One arginine stands out at this site. It sits on a helix of the target, a CoA-binding domain-containing protein from Bacteroidota, and several binder residues crowd around it. The binder is a minibinder of 73 residues folded into three helices. Every structure and every outcome below comes from computation, not from measurement, so whether any of these designs really binds is unknown.

Target sequence: MFIGAKREDKFGHMVLAGLGGIFIEVLHDVNASLSPVSKNEAEYMIKNLKSYKIIEGVRGQEGINQEIFAEQIQRISALVEAAPEIFEMDLNPLLGNMKYVKAVDARIRIEK

Starting design: MDEENLTDAEIEELFAKLVMLFLSTDPEDSEEGIEGMGAFIELIYEDEEEAKKFYKNLKKVYDEFMKELEENQ

Computed backbone of the complex, before any changes:
């Protein structure tokens, strides 16, 4: 899974969410919203992913907890609102199941 | 020498680790992440108002999520 943020001059930050990997790099399957992102907006971003079926889970494969993923999106939205110095953020991959979501790698660029 | 002489890349890496703690579903980890990021911003930017705003906004989002999980309060 992927959560990203990029500072947009005058508008705050664009927050991005998707499954990461080939879903973003090849299929461009990502949704974006301008911070601050509400709970409802985060849920909307998840449900409108083309790869939404993978997030729900498929036969023989465990899905990802949408409530936790939406919370992660909201936490990142609050972070960039609190710290405008964050120019760019990339949380890829985020790993998870129905019990937790955990960021495995993070890159952050800070500019005044 | 001490950690106060960090390069820009080291600053970004340290903050990234604090963000990963902040995103943990373990309340002790996420609270440590929130506090660490607040102290980090205060230390690096010397702006107490920014640190207070940062903590308040993150705490608000965190508390709302924890309320929904508990549903008993």
């Amino acid at each position: 899974m992927f959560i990203g943020a990029k500072r947009e001059d005058k508008f705050g930050h664009m927050v991005l969410a998707g499954l990461g990997g080939i879903f973003i790099e090849v299929l461009h399957d990502v949704n974006a919203s301008l911070s601050p992102v509400s709970k409802n907006e985060a849920e909307y971003m998840i449900k409108n992913l083309k790869s939404y079926k993978i997030i729900e889970g498929v036969r023989g494969q465990e899905g990802i907890n949408q409530e936790i993923f939406a919370e992660q999106i909201q936490r990142i939205s609050a972070l960039v609102e609190a710290a405008p110095e964050i120019f760019e953020m990339d949380l890829n991959p985020l790993l998870g199941n129905m019990k937790y979501v955990k960021a495995v790698d993070a890159r952050i660029r800070i500019e005044k | 020498m001490d950690e106060e002489n960090l390069t820009d890349a080291e600053i970004e890496e340290l903050f990234a680790k604090l963000v990963m703690l902040f995103l943990s579903t373990d309340p002790e980890d996420s609270e440590e992440g929130i506090e660490g990021m607040g102290a980090f911003i205060e230390l690096i930017y010397e702006d107490e108002e920014e640190a207070k705003k940062f903590y308040k906004n993150l705490k608000k989002v965190y508390d709302e999520f924890m309320k929904e999980l508990e549903e008993n309060q």

The arginine is the target's R75. In the starting design, the binder's F22 and Y62 pack against it, and the backbones of F22 and S24 hydrogen-bond to it. Nearby, the target offers greasy surface at A78, L79 and A82, and strands running through A103, A106 and I108. Charged residues lie around these patches: K39, E71, E85 and K112. Helix 1 of the binder covers the strands, while helix 3 lies along the target helices. Each variant below is compared with the incumbent, the best design so far.

## Variant 1: E12A + F22L + I41V + L58F

Problem: Four replacements arrive together: E12A and F22L on helix 1, I41V on helix 2 and L58F on helix 3. Can the interface take them all?

Solution: The variant is predicted to destabilize the complex, so the incumbent stays. E12 had packed on I108, R109 and I110 and hydrogen-bonded to the backbone of I110, a bond alanine cannot make with its side chain. F22 had packed on R75, L58 on A78 and L79, and I41 had only grazed A83. The model gives no trustworthy pose for the variant, so the new contacts cannot be read or the blame divided.

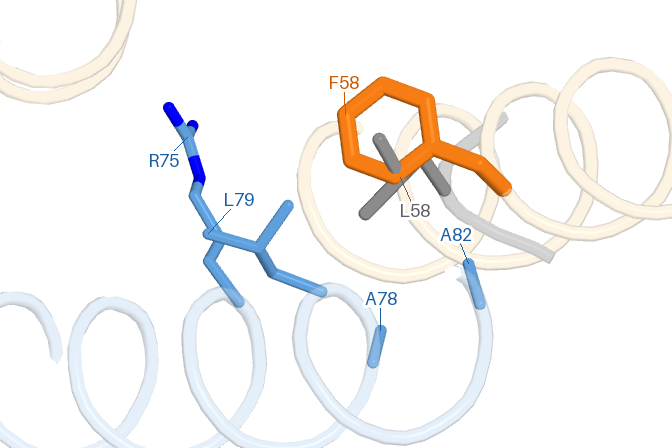
L58F near the target's R75, A78, L79 and A82, with the old side chain gray, the new one orange and the target's residues blue; the variant is laid onto the earlier design's pose. These views use one predicted model apiece and draw its polar contacts as dashes; the discussion ignores those that don't recur across predictions.

## Variant 2: M20I + E50R

Problem: M20I swaps one greasy side chain for another on helix 1, and E50R reverses a charge on helix 3. What does the pair do?

Solution: Together they are predicted to stabilize the complex, and the variant becomes the incumbent. Residue 20 packs on A103, D105 and A106 both before and after. At position 50, a glutamate close to the target's E85 gives way to an arginine that forms a salt bridge with it. Trading repulsion for attraction probably helps, though the two replacements were not tested apart.

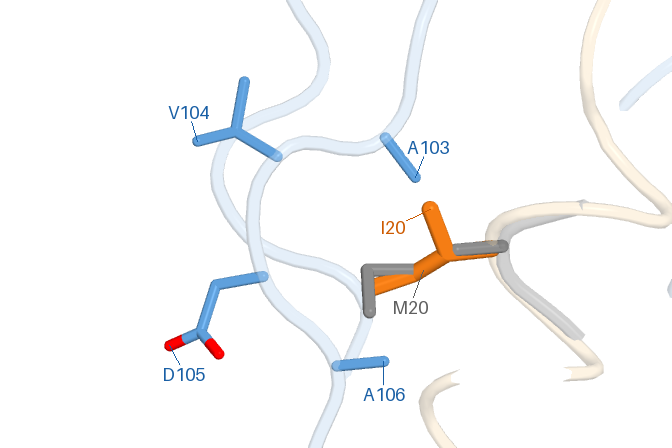
M20I beside the target's A103, V104, D105 and A106.

## Variant 3: L23R + F65L

Problem: L23R puts a charge at the end of helix 1, while F65L trims an aromatic ring on helix 3. Does the site accept both?

Solution: This variant is predicted to strongly destabilize the complex, and the incumbent is kept. L23 had packed on Q72, R75, I76 and L91, with its backbone hydrogen-bonded to Q72; F65 had packed on I68 and E71. No reliable pose emerges for the variant. A positive charge placed near R75 and among greasy neighbors is a likely part of the trouble, but F65L may share it.

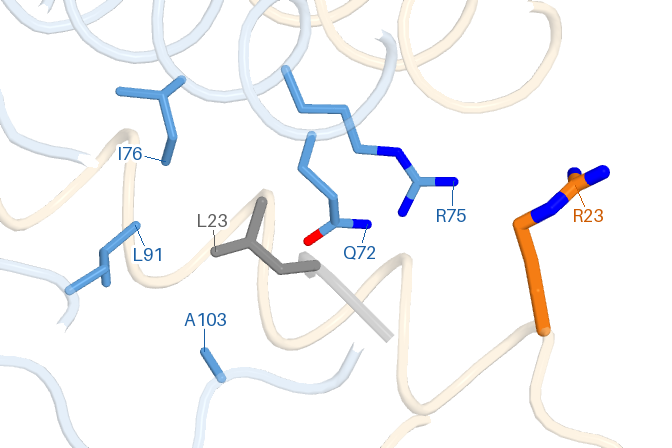
L23R near the target's Q72, R75, I76, L91 and A103, with the variant laid onto the earlier design's pose.

## Variant 4: I41M + I44R

Problem: Two isoleucines on helix 2 without steady target contacts are replaced, by I41M and I44R. Is there anything for the new side chains to reach?

Solution: The pair is predicted to stabilize the complex and is carried forward. M41 only brushes A83 and E85, but R44 hydrogen-bonds to the backbone of E111 and packs on K112. Elsewhere, D8 gains a salt bridge with K112 and Y45 a hydrogen bond to the backbone of E111, while E12 loses its packing on I110. A long polar side chain seems to suit this polar edge, although I41M is not ruled out as a contributor.

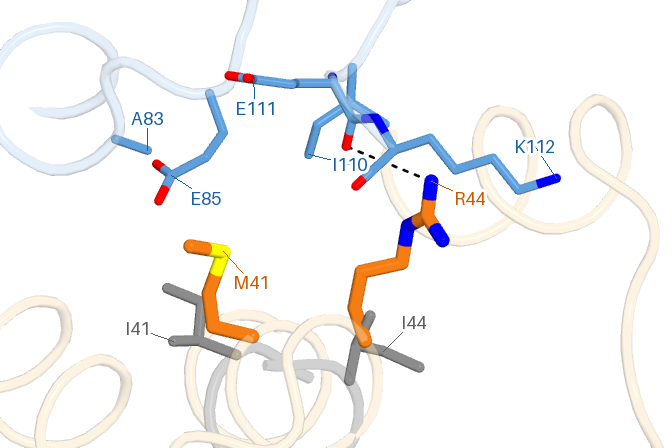
I44R and I41M near the target's A83, E85, I110, E111 and K112.

## Variant 5: E12Y + A16I + L23F + Y62M

Problem: Helix 1 takes three bulkier side chains, E12Y, A16I and L23F, and helix 3 takes Y62M. Does more bulk mean a better fit?

Solution: No: the variant is predicted to strongly destabilize the complex, and the incumbent stands. Y12 trades the hydrogen bond to the backbone of I110 for one to I108. I16 still packs on A106 and I108, and M62 on R75. F23 touches more greasy residues, including L79 and M89, but its backbone bonds to A103 instead of Q72. D8 also loses its salt bridge with K112. The added bulk may have shifted the binder, though no single replacement can be blamed.

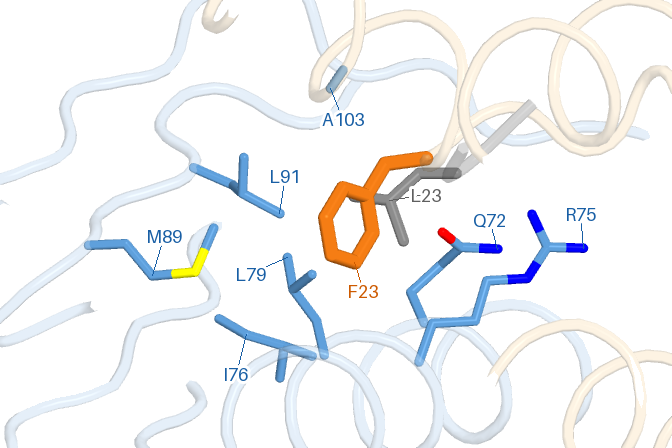
L23F among the target's Q72, R75, I76, L79, M89, L91 and A103.

## Variant 6: V19A + I20G

Problem: V19A and I20G shave down two neighboring side chains on helix 1. How much were they contributing?

Solution: The variant is predicted to destabilize the complex, so neither replacement is kept. V19 had packed on L79 and I108, and I20 on A103, D105 and A106; A19 and G20 make only faint contact. D8 loses its salt bridge with K112 as well, though T25 gains hydrogen bonds to V101. Lost greasy contact is the likeliest reason, shared between the two positions.

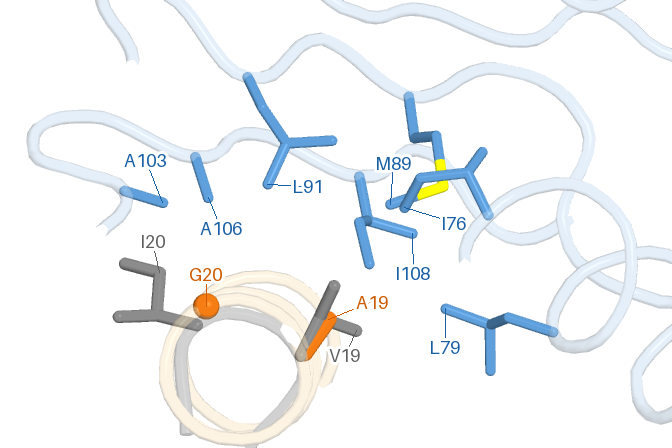
V19A and I20G near the target's I76, L79, M89, L91, A103, A106 and I108.

## Variant 7: A16G + T25Q + V61A + L69R

Problem: Two replacements shrink side chains, A16G on helix 1 and V61A on helix 3. Two add reach and polarity, T25Q in the loop and L69R on helix 3. Which way does the sum fall?

Solution: The set is predicted to stabilize the complex and becomes the incumbent. G16 and A61 touch the target less than before. Q25 keeps its packing on I68, gives up Y100 and hydrogen-bonds to the backbone of V101. R69 forms a salt bridge with E71, despite sitting near the like-charged R75. The new polar contacts may outweigh the lost packing, but the four were not separated.

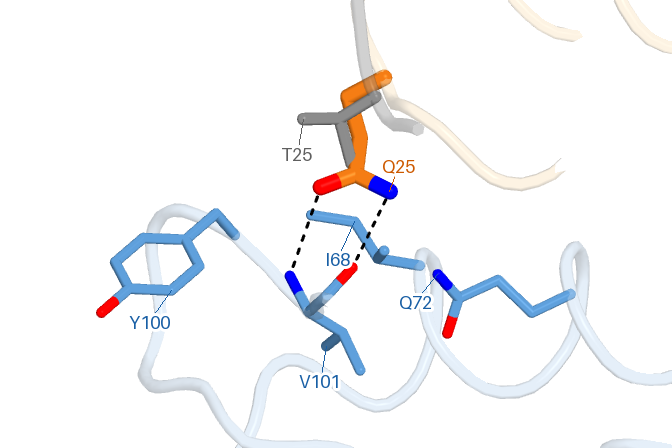
T25Q near the target's I68, Q72, Y100 and V101.

## Variant 8: F54L

Problem: On helix 3, F54L replaces an aromatic ring with a smaller greasy side chain. Is greasiness enough here?

Solution: F54L is predicted to destabilize the complex, and F54 is retained. The phenylalanine packs on L79, A82 and A83; the leucine keeps only A82. L58 also loses A78, although S30 gains a hydrogen bond to R75. The smaller side chain probably covers too little of this patch.

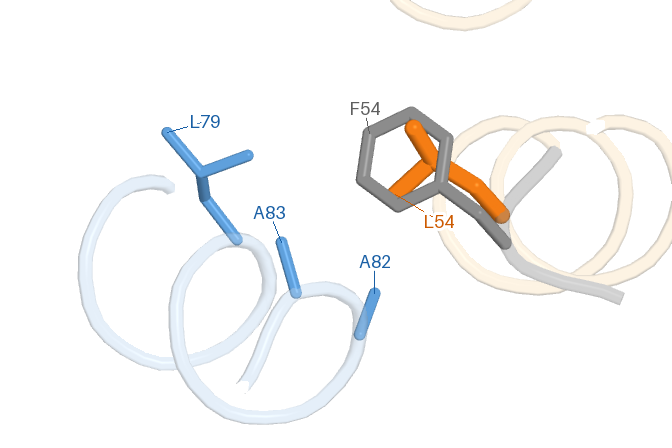
F54L beside the target's L79, A82 and A83.

## Variant 9: F54M

Problem: The same position now receives a long, flexible side chain, F54M. Can methionine stand in for the ring?

Solution: Methionine, too, is predicted to destabilize the complex, leaving the incumbent unchanged. M54 holds A82 and A83 but loses L79, and D8 gives up its salt bridge with K112. Like leucine, methionine lacks the broad ring that appears to suit this spot.

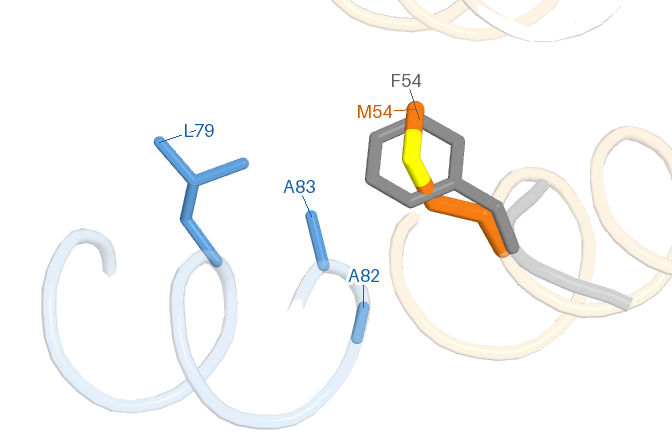
F54M beside the target's L79, A82 and A83.

## Variant 10: M66V

Problem: M66V shortens a side chain at the rim of helix 3. Does it matter?

Solution: It does, for the better: M66V is predicted to stabilize the complex and is carried forward. M66 had only skimmed E71 and R75, and V66 has no steady target contact. V19 gains packing on L91, but the contacts do not really explain the gain.

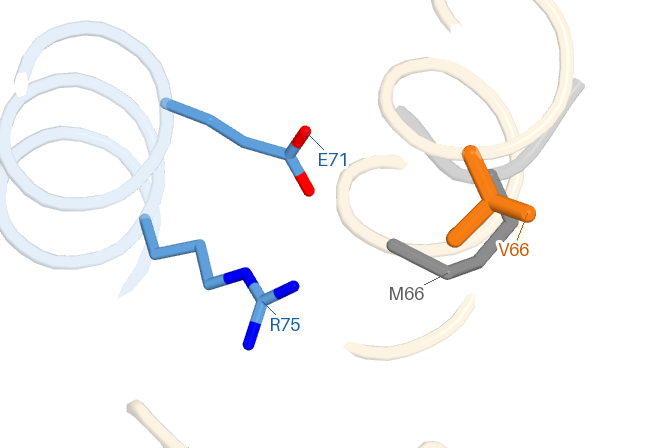
M66V near the target's E71 and R75.

## Variant 11: R69E

Problem: R69E reverses the charge near the end of helix 3. Can an acid find a partner here?

Solution: It finds one, yet the replacement is predicted to strongly destabilize the complex, and R69 stays. R69 pairs with E71; E69 pairs with K39 instead. F65 also loses its packing on E71 and R75. An acid cannot pair with E71, and the new partner does not seem to make up for that.

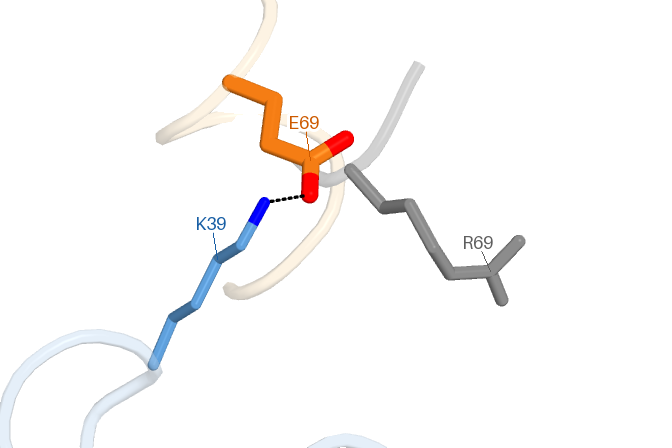
R69E near the target's K39, with the old binder laid onto the new pose.

## Variant 12: E3L

Problem: E3L turns a charged residue greasy in the loop before helix 1. Can so remote a position count?

Solution: E3L is predicted to stabilize the complex, and the incumbent now carries it. Neither side chain has a steady target contact, so the contacts give no reason.

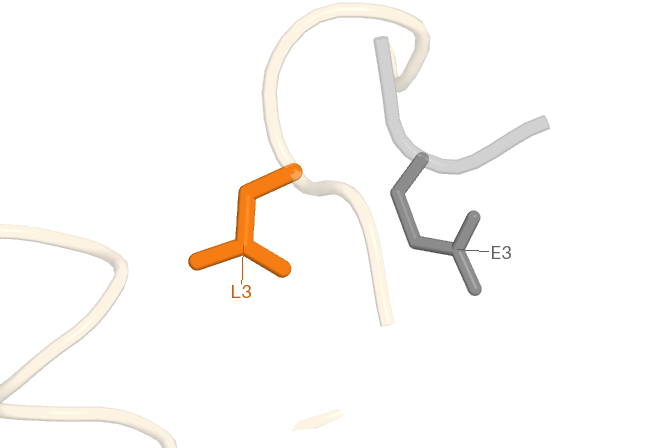
E3L, with no target residue close enough to be drawn.

## Variant 13: R50K + L58A

Problem: On helix 3, R50K keeps the charge while L58A cuts down a greasy side chain. What survives?

Solution: The pair is predicted to destabilize the complex and is dropped. K50 keeps the salt bridge with E85 but loses R50's hydrogen bond to the backbone of A82. L58 had packed on A78 and L79, whereas A58 merely grazes A82. Lost greasy contact at 58 is a reasonable suspect, with R50K possibly adding to it.

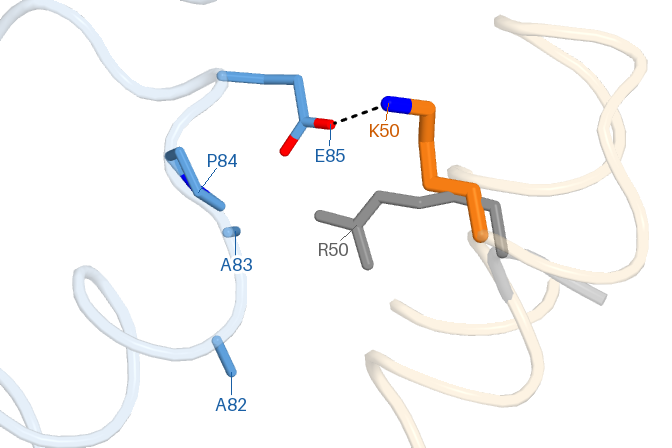
R50K near the target's A82, A83, P84 and E85.

## Variant 14: F22L + Q25N

Problem: F22L removes a ring from helix 1, and Q25N shortens a polar side chain in the loop. Are these gentle changes?

Solution: Apparently not: the variant is predicted to strongly destabilize the complex, so the incumbent holds. L22 keeps its backbone hydrogen bond to R75 but packs on L79 instead of the arginine. N25 loses the hydrogen bond to the backbone of V101 and barely meets I68. S24 loses its backbone bond to R75 too. Asparagine may be too short for this job, though F22L could weigh just as much.

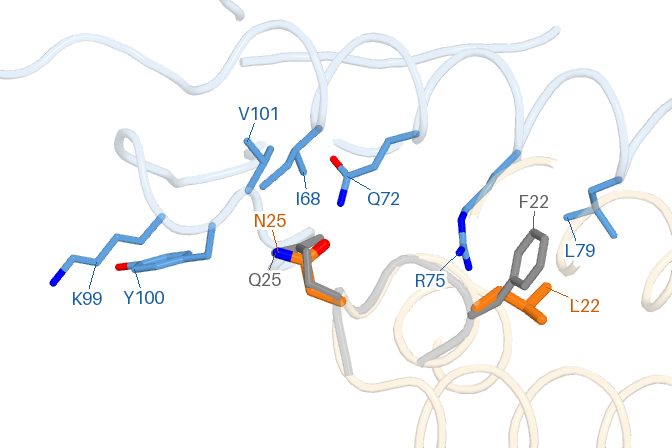
Q25N and F22L near the target's I68, Q72, R75, L79, K99, Y100 and V101.

## Variant 15: S24D + R69H

Problem: S24D adds a negative charge in the loop, and R69H swaps arginine for histidine on helix 3. Does the interface hold?

Solution: The variant is predicted to destabilize the complex; the incumbent remains. D24 keeps the backbone hydrogen bond to R75. H69 packs on E67 and loses the salt bridge with E71, the more visible cost, although S24D may also play a part.

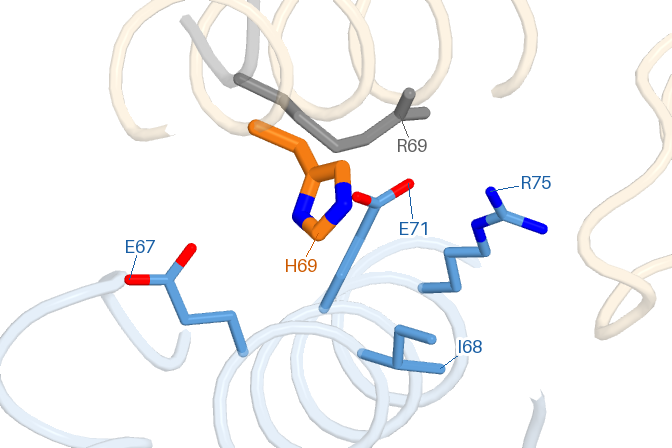
R69H near the target's E67, I68, E71 and R75.

## Variant 16: S30A

Problem: S30A removes a hydroxyl group at helix 2. Is it missed?

Solution: S30A is predicted to leave the stability of the complex about the same, and the incumbent keeps S30. Both side chains only just reach R75, which fits the lack of change.

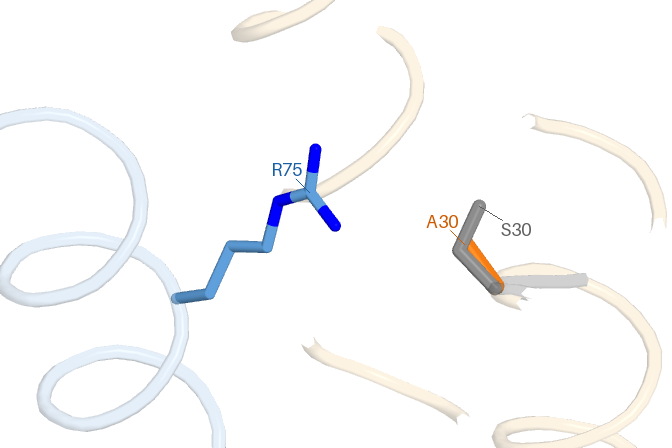
S30A near the target's R75.

## Variant 17: R44H + Y45R

Problem: R44H and Y45R alter two neighbors on helix 2. Can the positive charge simply move over by one?

Solution: The variant is predicted to destabilize the complex, and both replacements are discarded. H44 loses R44's hydrogen bond to the backbone of E111 and its packing on K112. R45 gains a salt bridge with E85 and still bonds to the backbone of E111, but now lies against the like-charged K112. The lost contacts at 44 probably matter, though Y45R cannot be cleared.

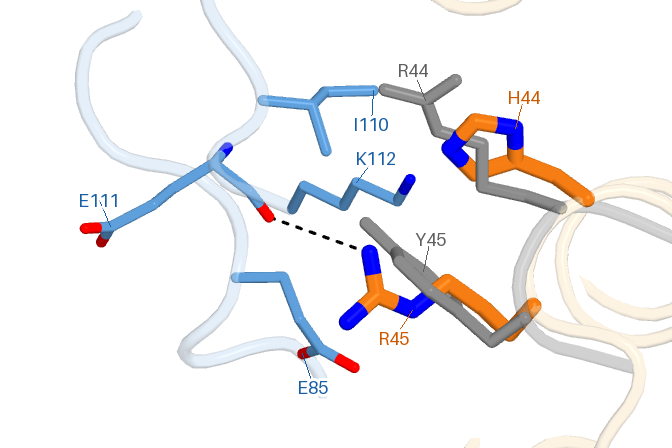
Y45R and R44H near the target's E85, I110, E111 and K112.

## Variant 18: S24F + Y62A

Problem: S24F adds a ring in the loop, and Y62A deletes one on helix 3. Is that an even trade?

Solution: Far from it: the variant is predicted to strongly destabilize the complex, and the incumbent is untouched. F24 packs on K102 but loses the backbone hydrogen bond to R75, and A62 no longer reaches R75 at all. Weaker contact with that arginine is the likely reason, with the two shares unknown.

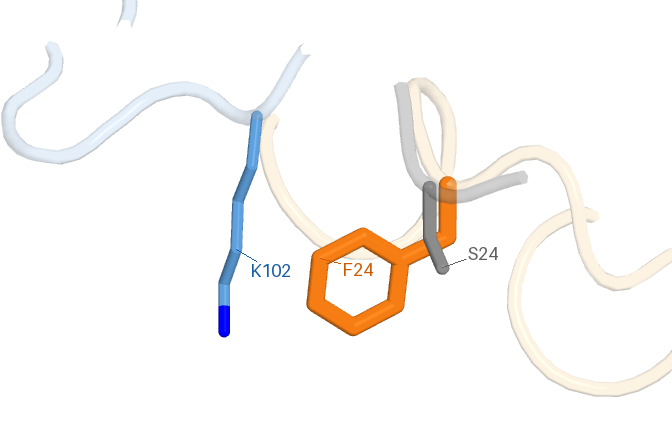
S24F near the target's K102.

## Variant 19: A51G

Problem: A51G removes a methyl group from helix 3. Does so small a replacement register?

Solution: A51G is predicted to stabilize the complex and joins the incumbent. Neither residue has a steady target contact, so the reason stays open.

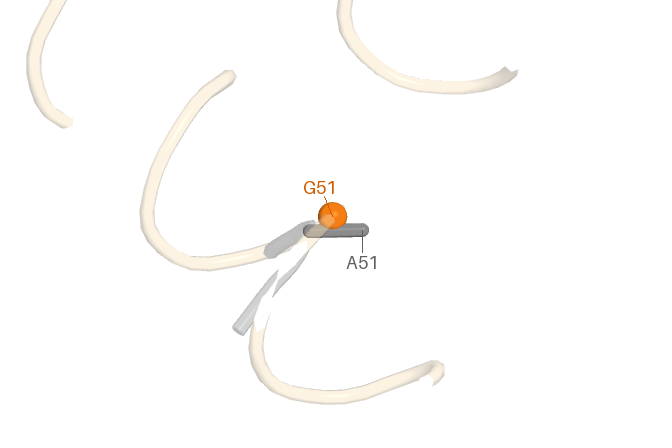
A51G, with no target residue close enough to be drawn.

## What this target wants from a binder

The last incumbent, with A51G added, is the best design overall, and it is predicted to stabilize the complex far more than the starting design.

Final design: MDLENLTDAEIEELFGKLVILFLSQDPEDSEEGIEGMGAFMELRYEDEERGKKFYKNLKKAYDEFVKEREENQ

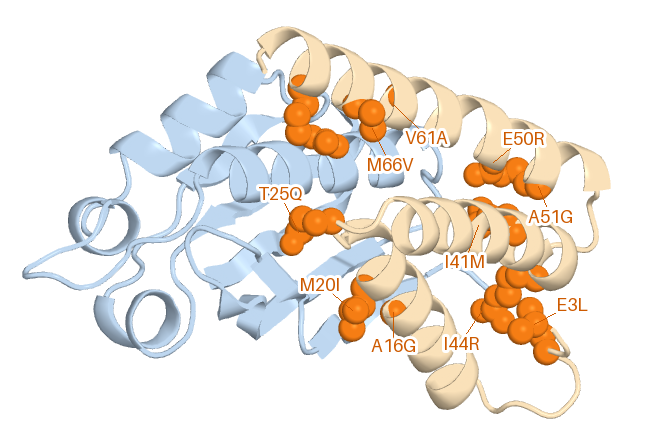
The whole final complex, with the target pale blue, the binder pale orange and the side chains that differ from the start shown as orange spheres.

The predictions favor a binder that matches greasy surface with greasy side chains and answers the charges around it. The clearest lesson is at position 54, where phenylalanine covers L79, A82 and A83 and neither leucine nor methionine, each tested alone, replaces it. Position 69 favors arginine, which pairs with E71: glutamate fails there on its own, and histidine fails alongside S24D.

Other lessons rest on combined replacements and deserve more doubt. Mid-sized greasy side chains look best at 19, 20, 23 and 58, facing the strands and the helix that carries A78 and L79. Aromatic rings at 22 and 62 accompany good contact with R75, as does a small residue at 24, whose backbone bonds to the same arginine. Glutamate at 12 and glutamine at 25 hydrogen-bond to the target's backbone, and their tested substitutes appear only in variants that fare worse. Arginine at 50 answers E85, and arginine at 44 reaches E111 and K112.

The predictions advise against placing an acid beside E71 or E85, putting a charge at position 23, or trimming the greasy residues that cover L79 and I108. The gains from M66V, E3L and A51G are a reminder that residues with little or no target contact can still shift a prediction, for reasons the contacts do not show.